The starting design is a 118-residue nanobody modelled against a bacterial cupin type-2 domain-containing protein.

Target sequence: MVIDWSKLPAVPGMRPGSVRRGICADQISAVQIEVAADAEFDGKTHWHEHEQILVVVSGFCKIVIDGQTMTARQGDLVFFPSKSRHAVIGTGPEGCVYYELFAPARPDQLPGWVGSSPLRFD

Starting nanobody: EVQLVESGGGLVQPGGSLTLSCAASGSLDDFYLMAWYRQAPGKKRELVAGIVIPILTFYMDSVKGRFTISRDNAKNSVYLQMNSLRAEDTAVYYCAAIEEGEDGELYWGQGTLVTVSS

Here is the predicted structure of the unmutated complex.
Amino acid sequence: MVIDWSKLPAVPGMRPGSVRRGICADQISAVQIEVAADAEFDGKTHWHEHEQILVVVSGFCKIVIDGQTMTARQGDLVFFPSKSRHAVIGTGPEGCVYYELFAPARPDQLPGWVGSSPLRFD
Amino acid sequence: EVQLVESGGGLVQPGGSLTLSCAASGSLDDFYLMAWYRQAPGKKRELVAGIVIPILTFYMDSVKGRFTISRDNAKNSVYLQMNSLRAEDTAVYYCAAIEEGEDGELYWGQGTLVTVSS
């Protein structure tokens, strides 16, 4: 099936100035994140057991993984190993849009989630 | 306005099976999410299983392999088949839904009690 992101509920993302839409299946989940140019970034890293892929759809984002800073641009794929300490820490003057894929699935990112976040902080 | 009515709760022995039903007031194709939640005494309400964009099913780890969520579009209903029941499955089970569209507002049924006890 083809997913039409525009038909999914838009909820606030992790940071001010971001919007998340998502789907969740049994073993994998995916979210679309739209980040406004004026979004706020606290630089605080987190980790989780899930392996994660981030795909930049438009614009660029600045990312830290285990202390290494990098810039990901449209068409780039970023892999986050299980338990890596990571964050999106910036964007460009026009913001960005990216997808994130998780395995195992992350139903905690769906609207209506009740419970603890799987995100860990040092 | 979305209305959800649960049924099928009851008393069952450990290892037993039970089927919960949730009848919706409209077409299931209008929902982004239909899900089962549960709340045990003294605990926070928690997600159990769901159907996203009424095709993608998912389960929390505590129920995988034992519970199955399914739908019947002709009856506008969602089911939770619960097998190999355990004492810790004792809870009020709630059907919940989020409509397709702009926000993630969650609509709730009134709940149905499942008791797993000898």
């Amino acid at each position: 099936m083809v997913i039409d992101w525009s038909k999914l509920p838009a909820v606030p993302g992790m940071r001010p100035g971001s919007v998340r839409r998502g789907i969740c299946a049994d073993q994998i989940s995916a979210v679309q994140i739209e980040v406004a140019a004026d979004a706020e970034f606290d630089g605080k890293t987190h980790w989780h057991e899930h392996e994660q892929i981030l795909v930049v759809v438009s614009g660029f984002c600045k990312i830290v993984i285990d202390g290494q800073t990098m810039t990901a641009r449209q068409g780039d794929l970023v892999f986050f190993p299980s338990k890596s300490r990571h964050a999106v820490i910036g964007t460009g003057p026009e913001g960005c849009v990216y997808y994130e894929l998780f395995a195992p699935a992350r139903p905690d990112q769906l609207p209506g989630w009740v419970g603890s976040s799987p995100l860990r902080f040092d | 306005e979305v209305q959800l009515v649960e049924s099928g709760g009851g008393l069952v022995q450990p290892g037993g099976s039970l089927t919960l039903s949730c009848a919706a007031s409209g077409s299931l194709d209008d929902f982004y999410l239909m899900a089962w939640y549960r709340q045990a005494p003294g605990k926070k309400r928690e997600l159990v299983a769901g159907i996203v964009i009424p095709i993608l099913t998912f389960y929390m780890d505590s129920v995988k392999g034992r519970f199955t969520i399914s739908r019947d579009n002709a009856k506008n209903s969602v089911y939770l088949q619960m097998n190999s029941l355990r004492a810790e499955d004792t809870a009020v089970y709630y059907c919940a839904a989020i409509e397709e569209g702009e926000d993630g507002e969650l609509y709730w049924g009134q709940g149905t009690l499942v008791t797993v006890s000898s």

Every structure and effect reported here comes from computational prediction rather than measurement. Numbering is sequential along each chain, not by an antibody scheme, and residues are the nanobody's unless assigned to the target.

CDR2 supplies much of the interface. I53 and I55 rest on target M1, V52 and L56 on target I23, and F58 on target C24, A25, P107 and L110, while T57 shares a backbone hydrogen bond with target D26. In CDR1, Y32 lies against target L8, P9 and P111 and hydrogen-bonds to the backbone of target G22. In CDR3, I98 meets target P111 and L106 meets target G112. From the framework, Y37 hydrogen-bonds to the backbone of target G112 and touches target V114, L47 and M60 contact target W113, M60 also reaches target P107, and K64 forms a salt bridge with target D26.

## Trial 1

T57->L, G101->Y and L106->S together rank far lower than the starting design, which remains the baseline, or running best. Beforehand, T57 bonds to target D26, G101 grazes target K7, L8 and P9, and L106 covers target G112. The variant cannot be placed reliably, so its contacts are unknown and no single mutation can be blamed.

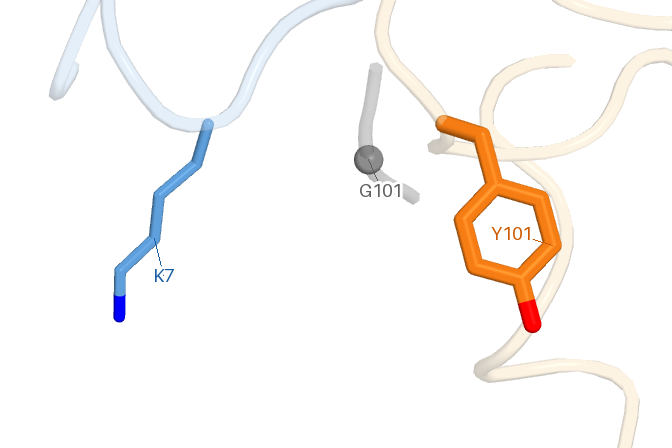
G101->Y beside target K7, with the old side chain in gray, the new one in orange and the target in blue. Each close-up shows one of several predicted models, with close polar atoms joined by dashes; the text goes by what most predictions agree on, which may be fewer bonds.

## Trial 2

V52->Y alone ranks far lower. Valine sits against target I23, whereas the tyrosine variant has no dependable pose. A likely explanation is that this space admits a small branched side chain but not an aromatic ring.

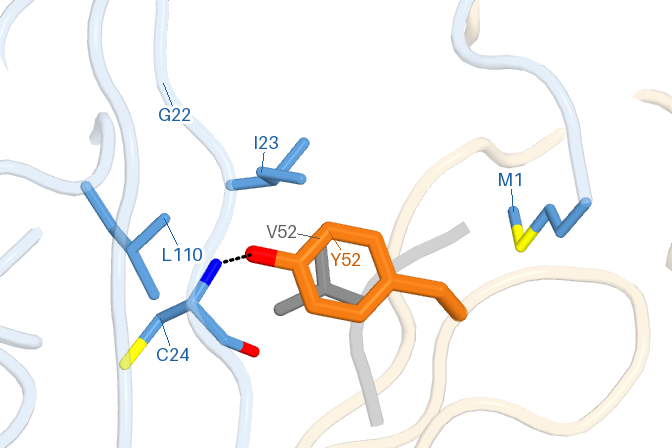
V52->Y among target M1, G22, I23, C24 and L110.

## Trial 3

E99->A with E100->R leaves the ranking about the same. The glutamates only brush target P9 and K7, respectively, and neither replacement holds a steady contact. Elsewhere, V52 gains target L110 and I53 gains target I23, while the K64 salt bridge disappears. Neither mutation is kept.

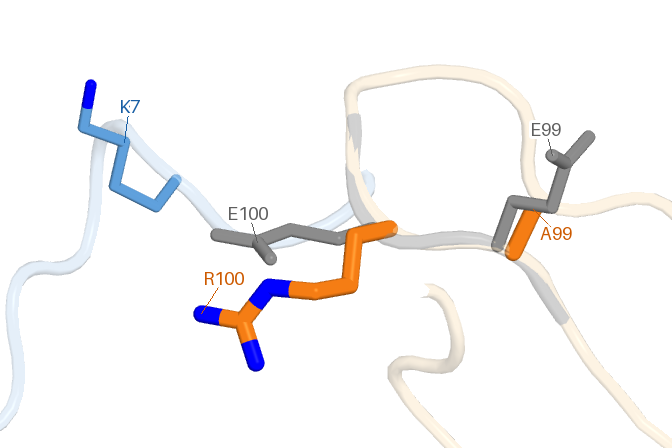
E100->R and E99->A, shown with target K7.

## Trial 4

With I53->L and I55->A, the design ranks higher and becomes the baseline. L53 keeps the contact with target M1 and extends to target L8, while the shortened A55 largely withdraws from target M1. P54 now meets that methionine and V52 reaches target L110, although Y37 loses target V114 and F58 loses target A25. Leucine branches farther from the backbone than isoleucine and may span this nonpolar patch better, but the two mutations are not separated here.

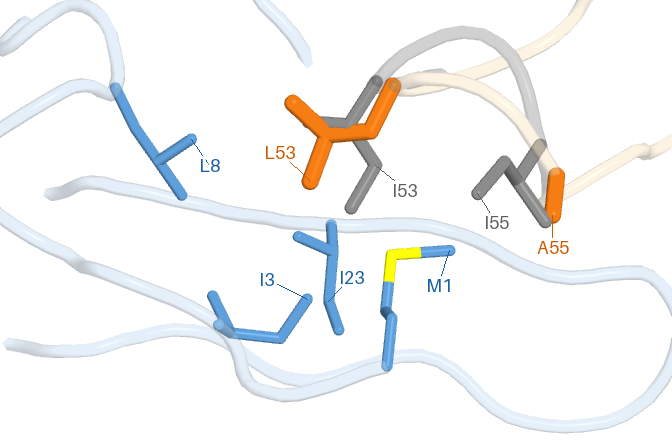
I53->L and I55->A with target M1, I3, L8 and I23.

## Trial 5

The combination of G101->L, G104->P and L106->D ranks far lower. In the baseline, G101 forms a backbone hydrogen bond with target K7, G104 skims target P9, P111 and G112, and L106 lies on target G112. No reliable complex emerges for the variant. Replacing both glycines may restrict the CDR3 backbone, and aspartate may suit a nonpolar contact poorly.

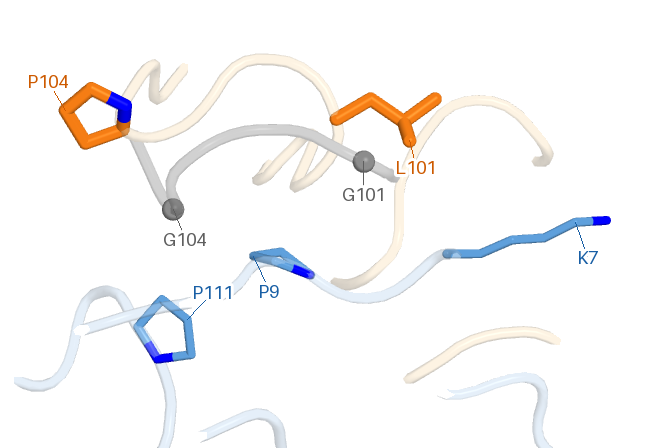
G101->L and G104->P, overlaid on the earlier design's pose, with target K7, P9 and P111.

## Trial 6

D29->S makes essentially no difference to the ranking and is not retained. Neither residue at this CDR1 position engages the target consistently, which probably explains the tolerance. Y37 regains target V114 without evident benefit.

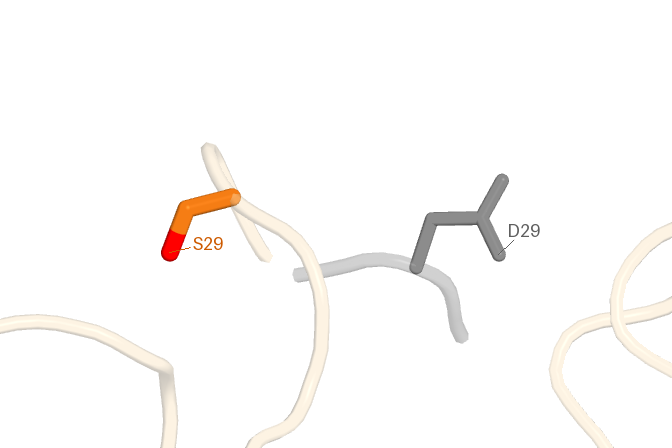
D29->S, with the old binder overlaid on the new pose and no target residue near enough to draw.

## Trial 7

A variant carrying L56->N, E102->L and L106->Q ranks far lower. Baseline L56 rests on target M1, I23 and A25, E102 lightly touches target P9 and A10, and L106 contacts target G112. The new pose is too uncertain to interpret. Exchanging the interface leucines for polar amides plausibly costs hydrophobic packing, though no mutation is isolated.

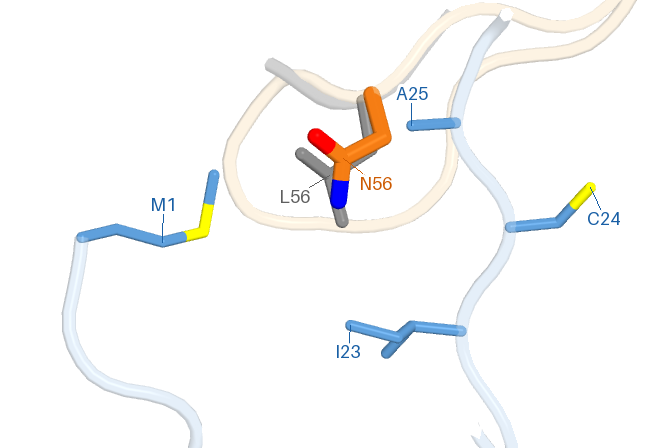
L56->N, overlaid on the earlier design's pose, with target M1, I23, C24 and A25.

## Trial 8

E102->S ranks about level with the baseline, which stands. Serine skims target P9 and A10 just as glutamate does, suggesting that the charge matters little here. Restored contacts of Y37 with target V114 and F58 with target A25 bring no clear advantage.

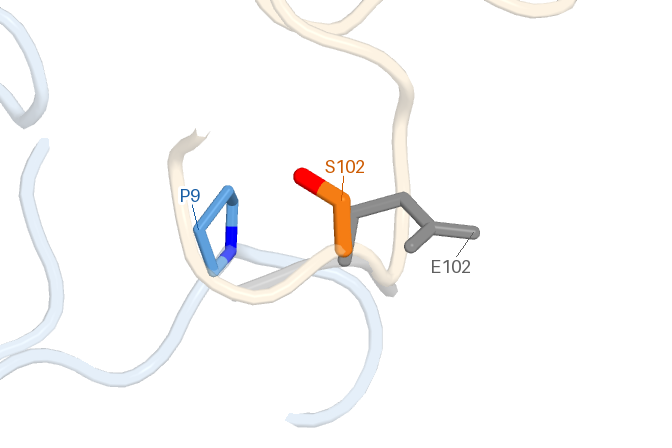
E102->S near target P9.

## Trial 9

E100->L ranks higher and is carried forward. Glutamate makes only glancing contact with target K7, and leucine grazes both target K7 and L8. So small a change in contacts does not fully explain the result. A nonpolar side chain may suit the lysine's hydrocarbon stem and the neighbouring leucine, which would also fit the lack of gain with arginine in trial 3.

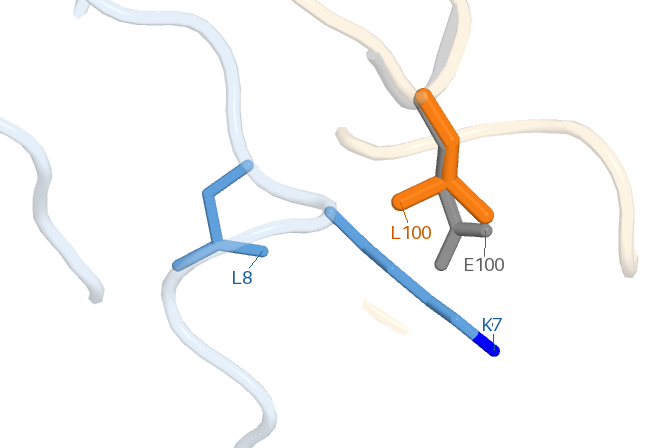
E100->L beside target K7 and L8.

## Trial 10

After E99->L and G104->Q, the ranking is about unchanged, and the pair is set aside. Position 99 stays in marginal contact with target P9. Q104 trades glycine's light touch on target P9 and P111 for packing against target V11, so a firmer contact does not necessarily improve a design.

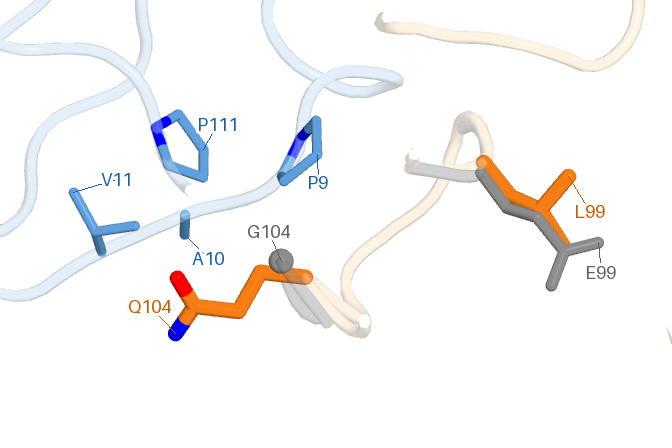
G104->Q and E99->L with target P9, A10, V11 and P111.

## Trial 11

F58->L, Y59->K and L100->I give a design that ranks far lower. Phenylalanine spans target C24, P107 and L110, but L58 retains only target C24. K59 makes a backbone hydrogen bond to target D26, which tyrosine merely brushes, I100 settles more closely on target K7, and Y32 adds target L110. These gains suggest that the ring's lost reach is the main cost, although F58->L is not tested alone.

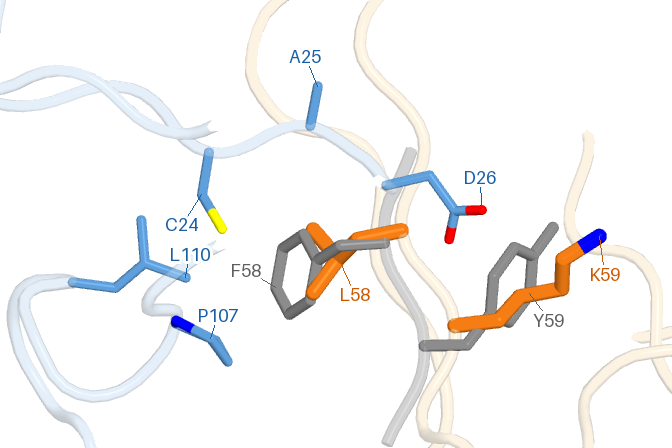
F58->L and Y59->K with target C24, A25, D26, P107 and L110.

## Trial 12

Pairing P54->I with F58->N ranks far lower. I54 preserves proline's contact with target M1. N58 touches target C24 and hydrogen-bonds to its backbone, but gives up target P107 and L110. M60 also loses target P107 and W113, while Y32 gains target L110. As in trial 11, a smaller residue at 58 appears unable to replace the aromatic surface, though I54 may contribute.

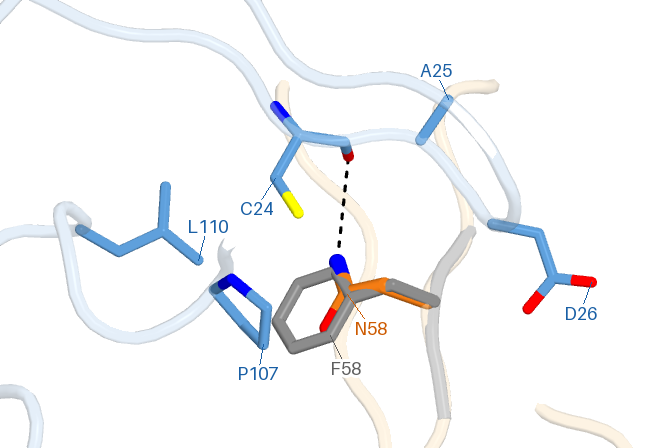
F58->N with target C24, A25, D26, P107 and L110.

## Trial 13

On its own, Y32->L ranks far lower. Leucine keeps target P9 and P111 but loses target L8 and the hydrogen bond to target G22. The disturbance spreads: Y37 loses its bond to target G112, V52 leaves target L110 and L56 leaves target I23. New contacts of Y37 and W108 with target V114, and of L47 with target P107, do not compensate. Tyrosine's ring and hydroxyl probably help seat the whole nanobody.

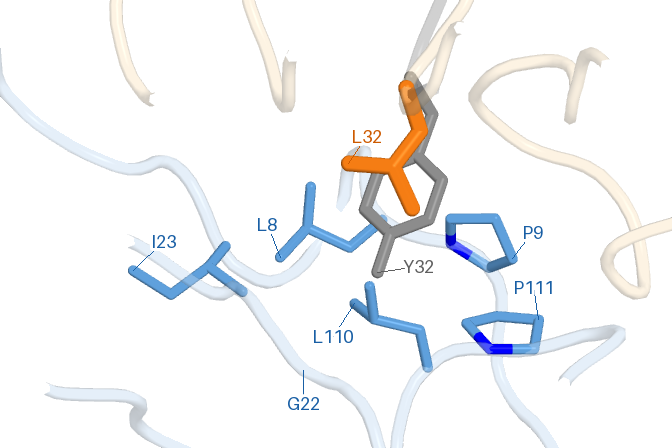
Y32->L among target L8, P9, G22, I23, L110 and P111.

## Trial 14

Introduced together, L56->Y, F58->H and I98->N rank far lower. The original residues all make nonpolar contacts: L56 with target M1, I23 and A25, F58 with target C24, P107 and L110, and I98 with target P111. The variant has no trustworthy placement. Extra bulk at 56 or greater polarity at 58 and 98 could each be responsible.

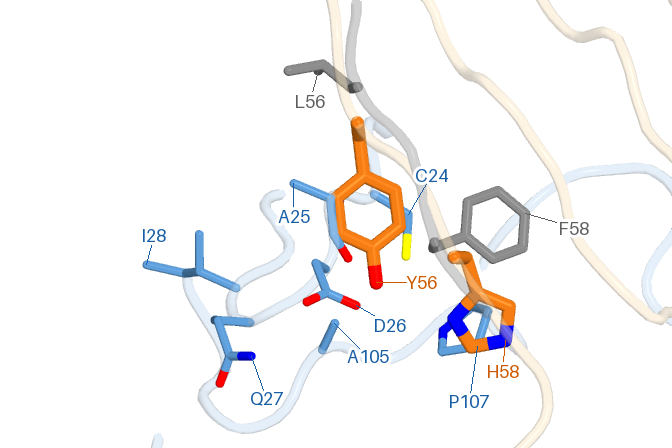
L56->Y and F58->H, overlaid on the earlier design's pose, with target C24, A25, D26, Q27, I28, A105 and P107.

## Trial 15

With P54->G, E99->L and E102->S, the design ranks higher, and all three enter the baseline. Glycine gives up proline's contact with target M1, and V52 loses target L110. Like the glutamates before them, L99 only grazes target P9, and S102 target P9 and A10. The contacts do not explain the gain. Since E102->S and E99->L appear in the neutral trials 8 and 10, added backbone freedom at 54 is a possible but unisolated cause.

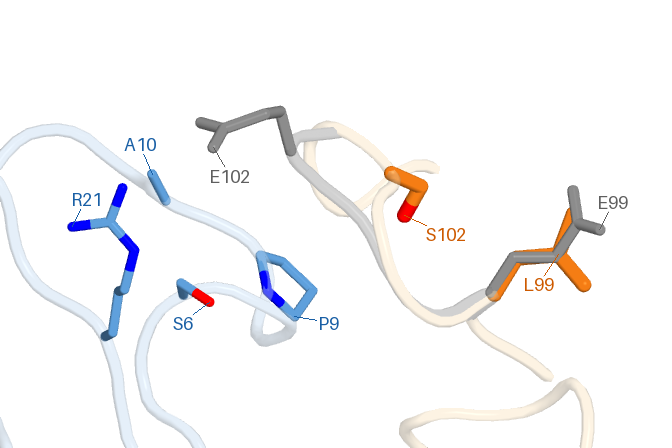
E102->S and E99->L with target S6, P9, A10 and R21.

## Trial 16

The reversions L53->I and L100->E rank lower and are not kept. I53 holds target M1 but no longer reaches target L8, while glutamate lies against target K7 as leucine does in the current baseline. The result agrees with trials 4 and 9, and suggests a preference for leucine without showing how the cost divides between the positions.

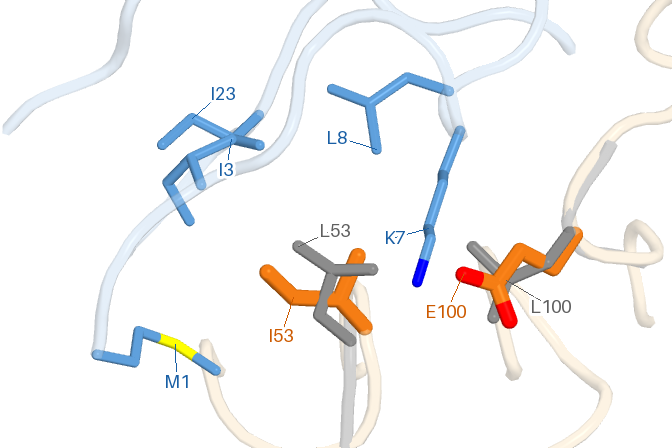
L53->I and L100->E with target M1, I3, K7, L8 and I23.

## Trial 17

Combining I98->V, L100->Q and S102->Y ranks lower. The shorter V98 only skims target P9 and P111, where isoleucine sits firmly on target P111, and Q100 loosens the contact with target K7. Y102 stays marginal at target P9 and A10. Although Y32 and V52 gain target L110 and Y37 gains target V114, thinner CDR3 packing may outweigh these additions.

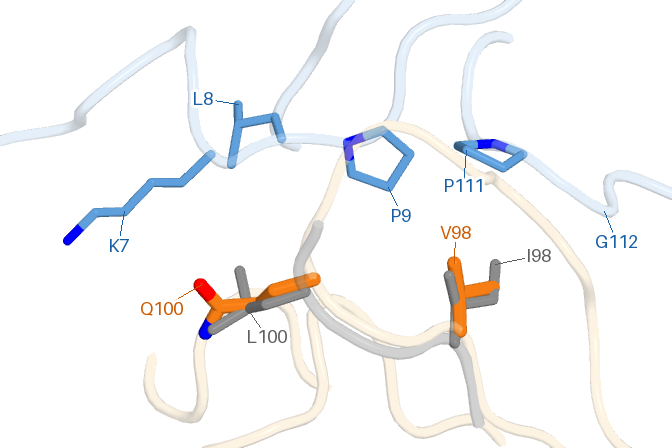
I98->V and L100->Q with target K7, L8, P9, P111 and G112.

## Trial 18

Y32->D with G101->R ranks far lower. Aspartate retains only target P9, losing target L8 and P111 and the hydrogen bond to target G22. R101 keeps glycine's backbone bond to target K7 and lies against that residue, but brings like charges close together. Both lost packing and repulsion may contribute, and trial 13 shows that replacing Y32 can be enough for a large drop.

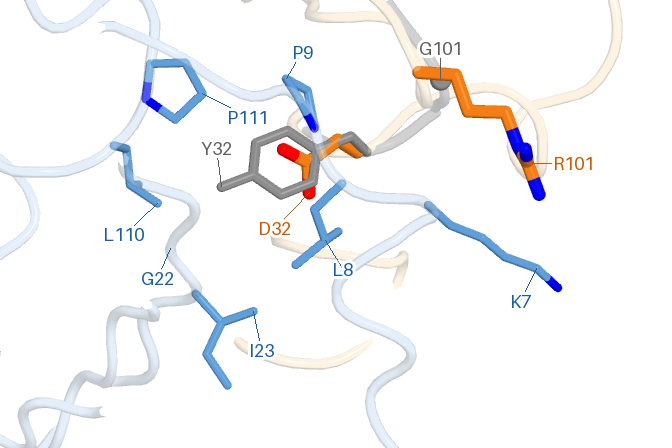
Y32->D and G101->R with target K7, L8, P9, G22, I23, L110 and P111.

## Final design

The best design is that of trial 15, which ranks far higher than the start and has a confidently predicted interface. It carries I53->L, P54->G, I55->A, E99->L, E100->L and E102->S.

Final nanobody: EVQLVESGGGLVQPGGSLTLSCAASGSLDDFYLMAWYRQAPGKKRELVAGIVLGALTFYMDSVKGRFTISRDNAKNSVYLQMNSLRAEDTAVYYCAAILLGSDGELYWGQGTLVTVSS

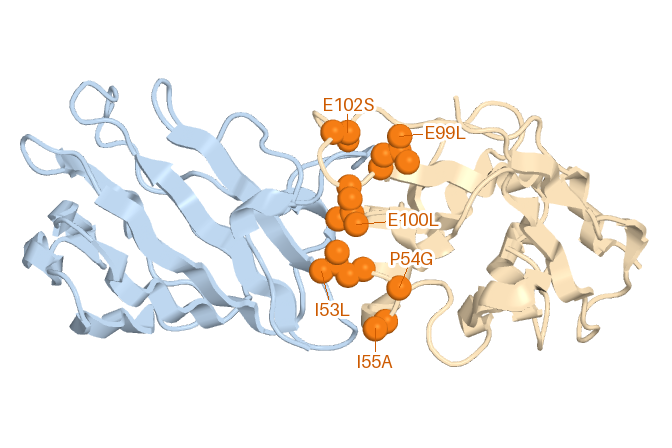
The whole final complex, with the target in pale blue, the binder in pale orange and side chains that differ from the start as orange spheres.

The predictions favor a largely hydrophobic face supported by hydrogen bonds to the target's backbone. Tyrosine suits position 32, where it covers target L8, P9 and P111 and bonds to target G22. Phenylalanine appears to suit 58, bridging target C24, P107 and L110. Around these, the models favor aliphatic side chains: compact V52 on target I23, L53 and L56 around target M1, I98 on target P111, L100 on target K7 and L106 on target G112. T57 and G101 pair with the backbones of target D26 and K7. Framework Y37, L47 and M60 complete the surface, though no trial varies them.

The clearest things to avoid, each shown by a single mutation, are a bulky ring at 52 and loss of the tyrosine at 32. Combined mutations also argue, less directly, against smaller or polar residues at 58 and 98, polar residues at 56 and 106, and large side chains in place of G101. Positions 29, 99 and 102 appear more tolerant. The predictions thus favor keeping the aromatic core intact and refining its rim, most clearly with leucine in place of glutamate at 100.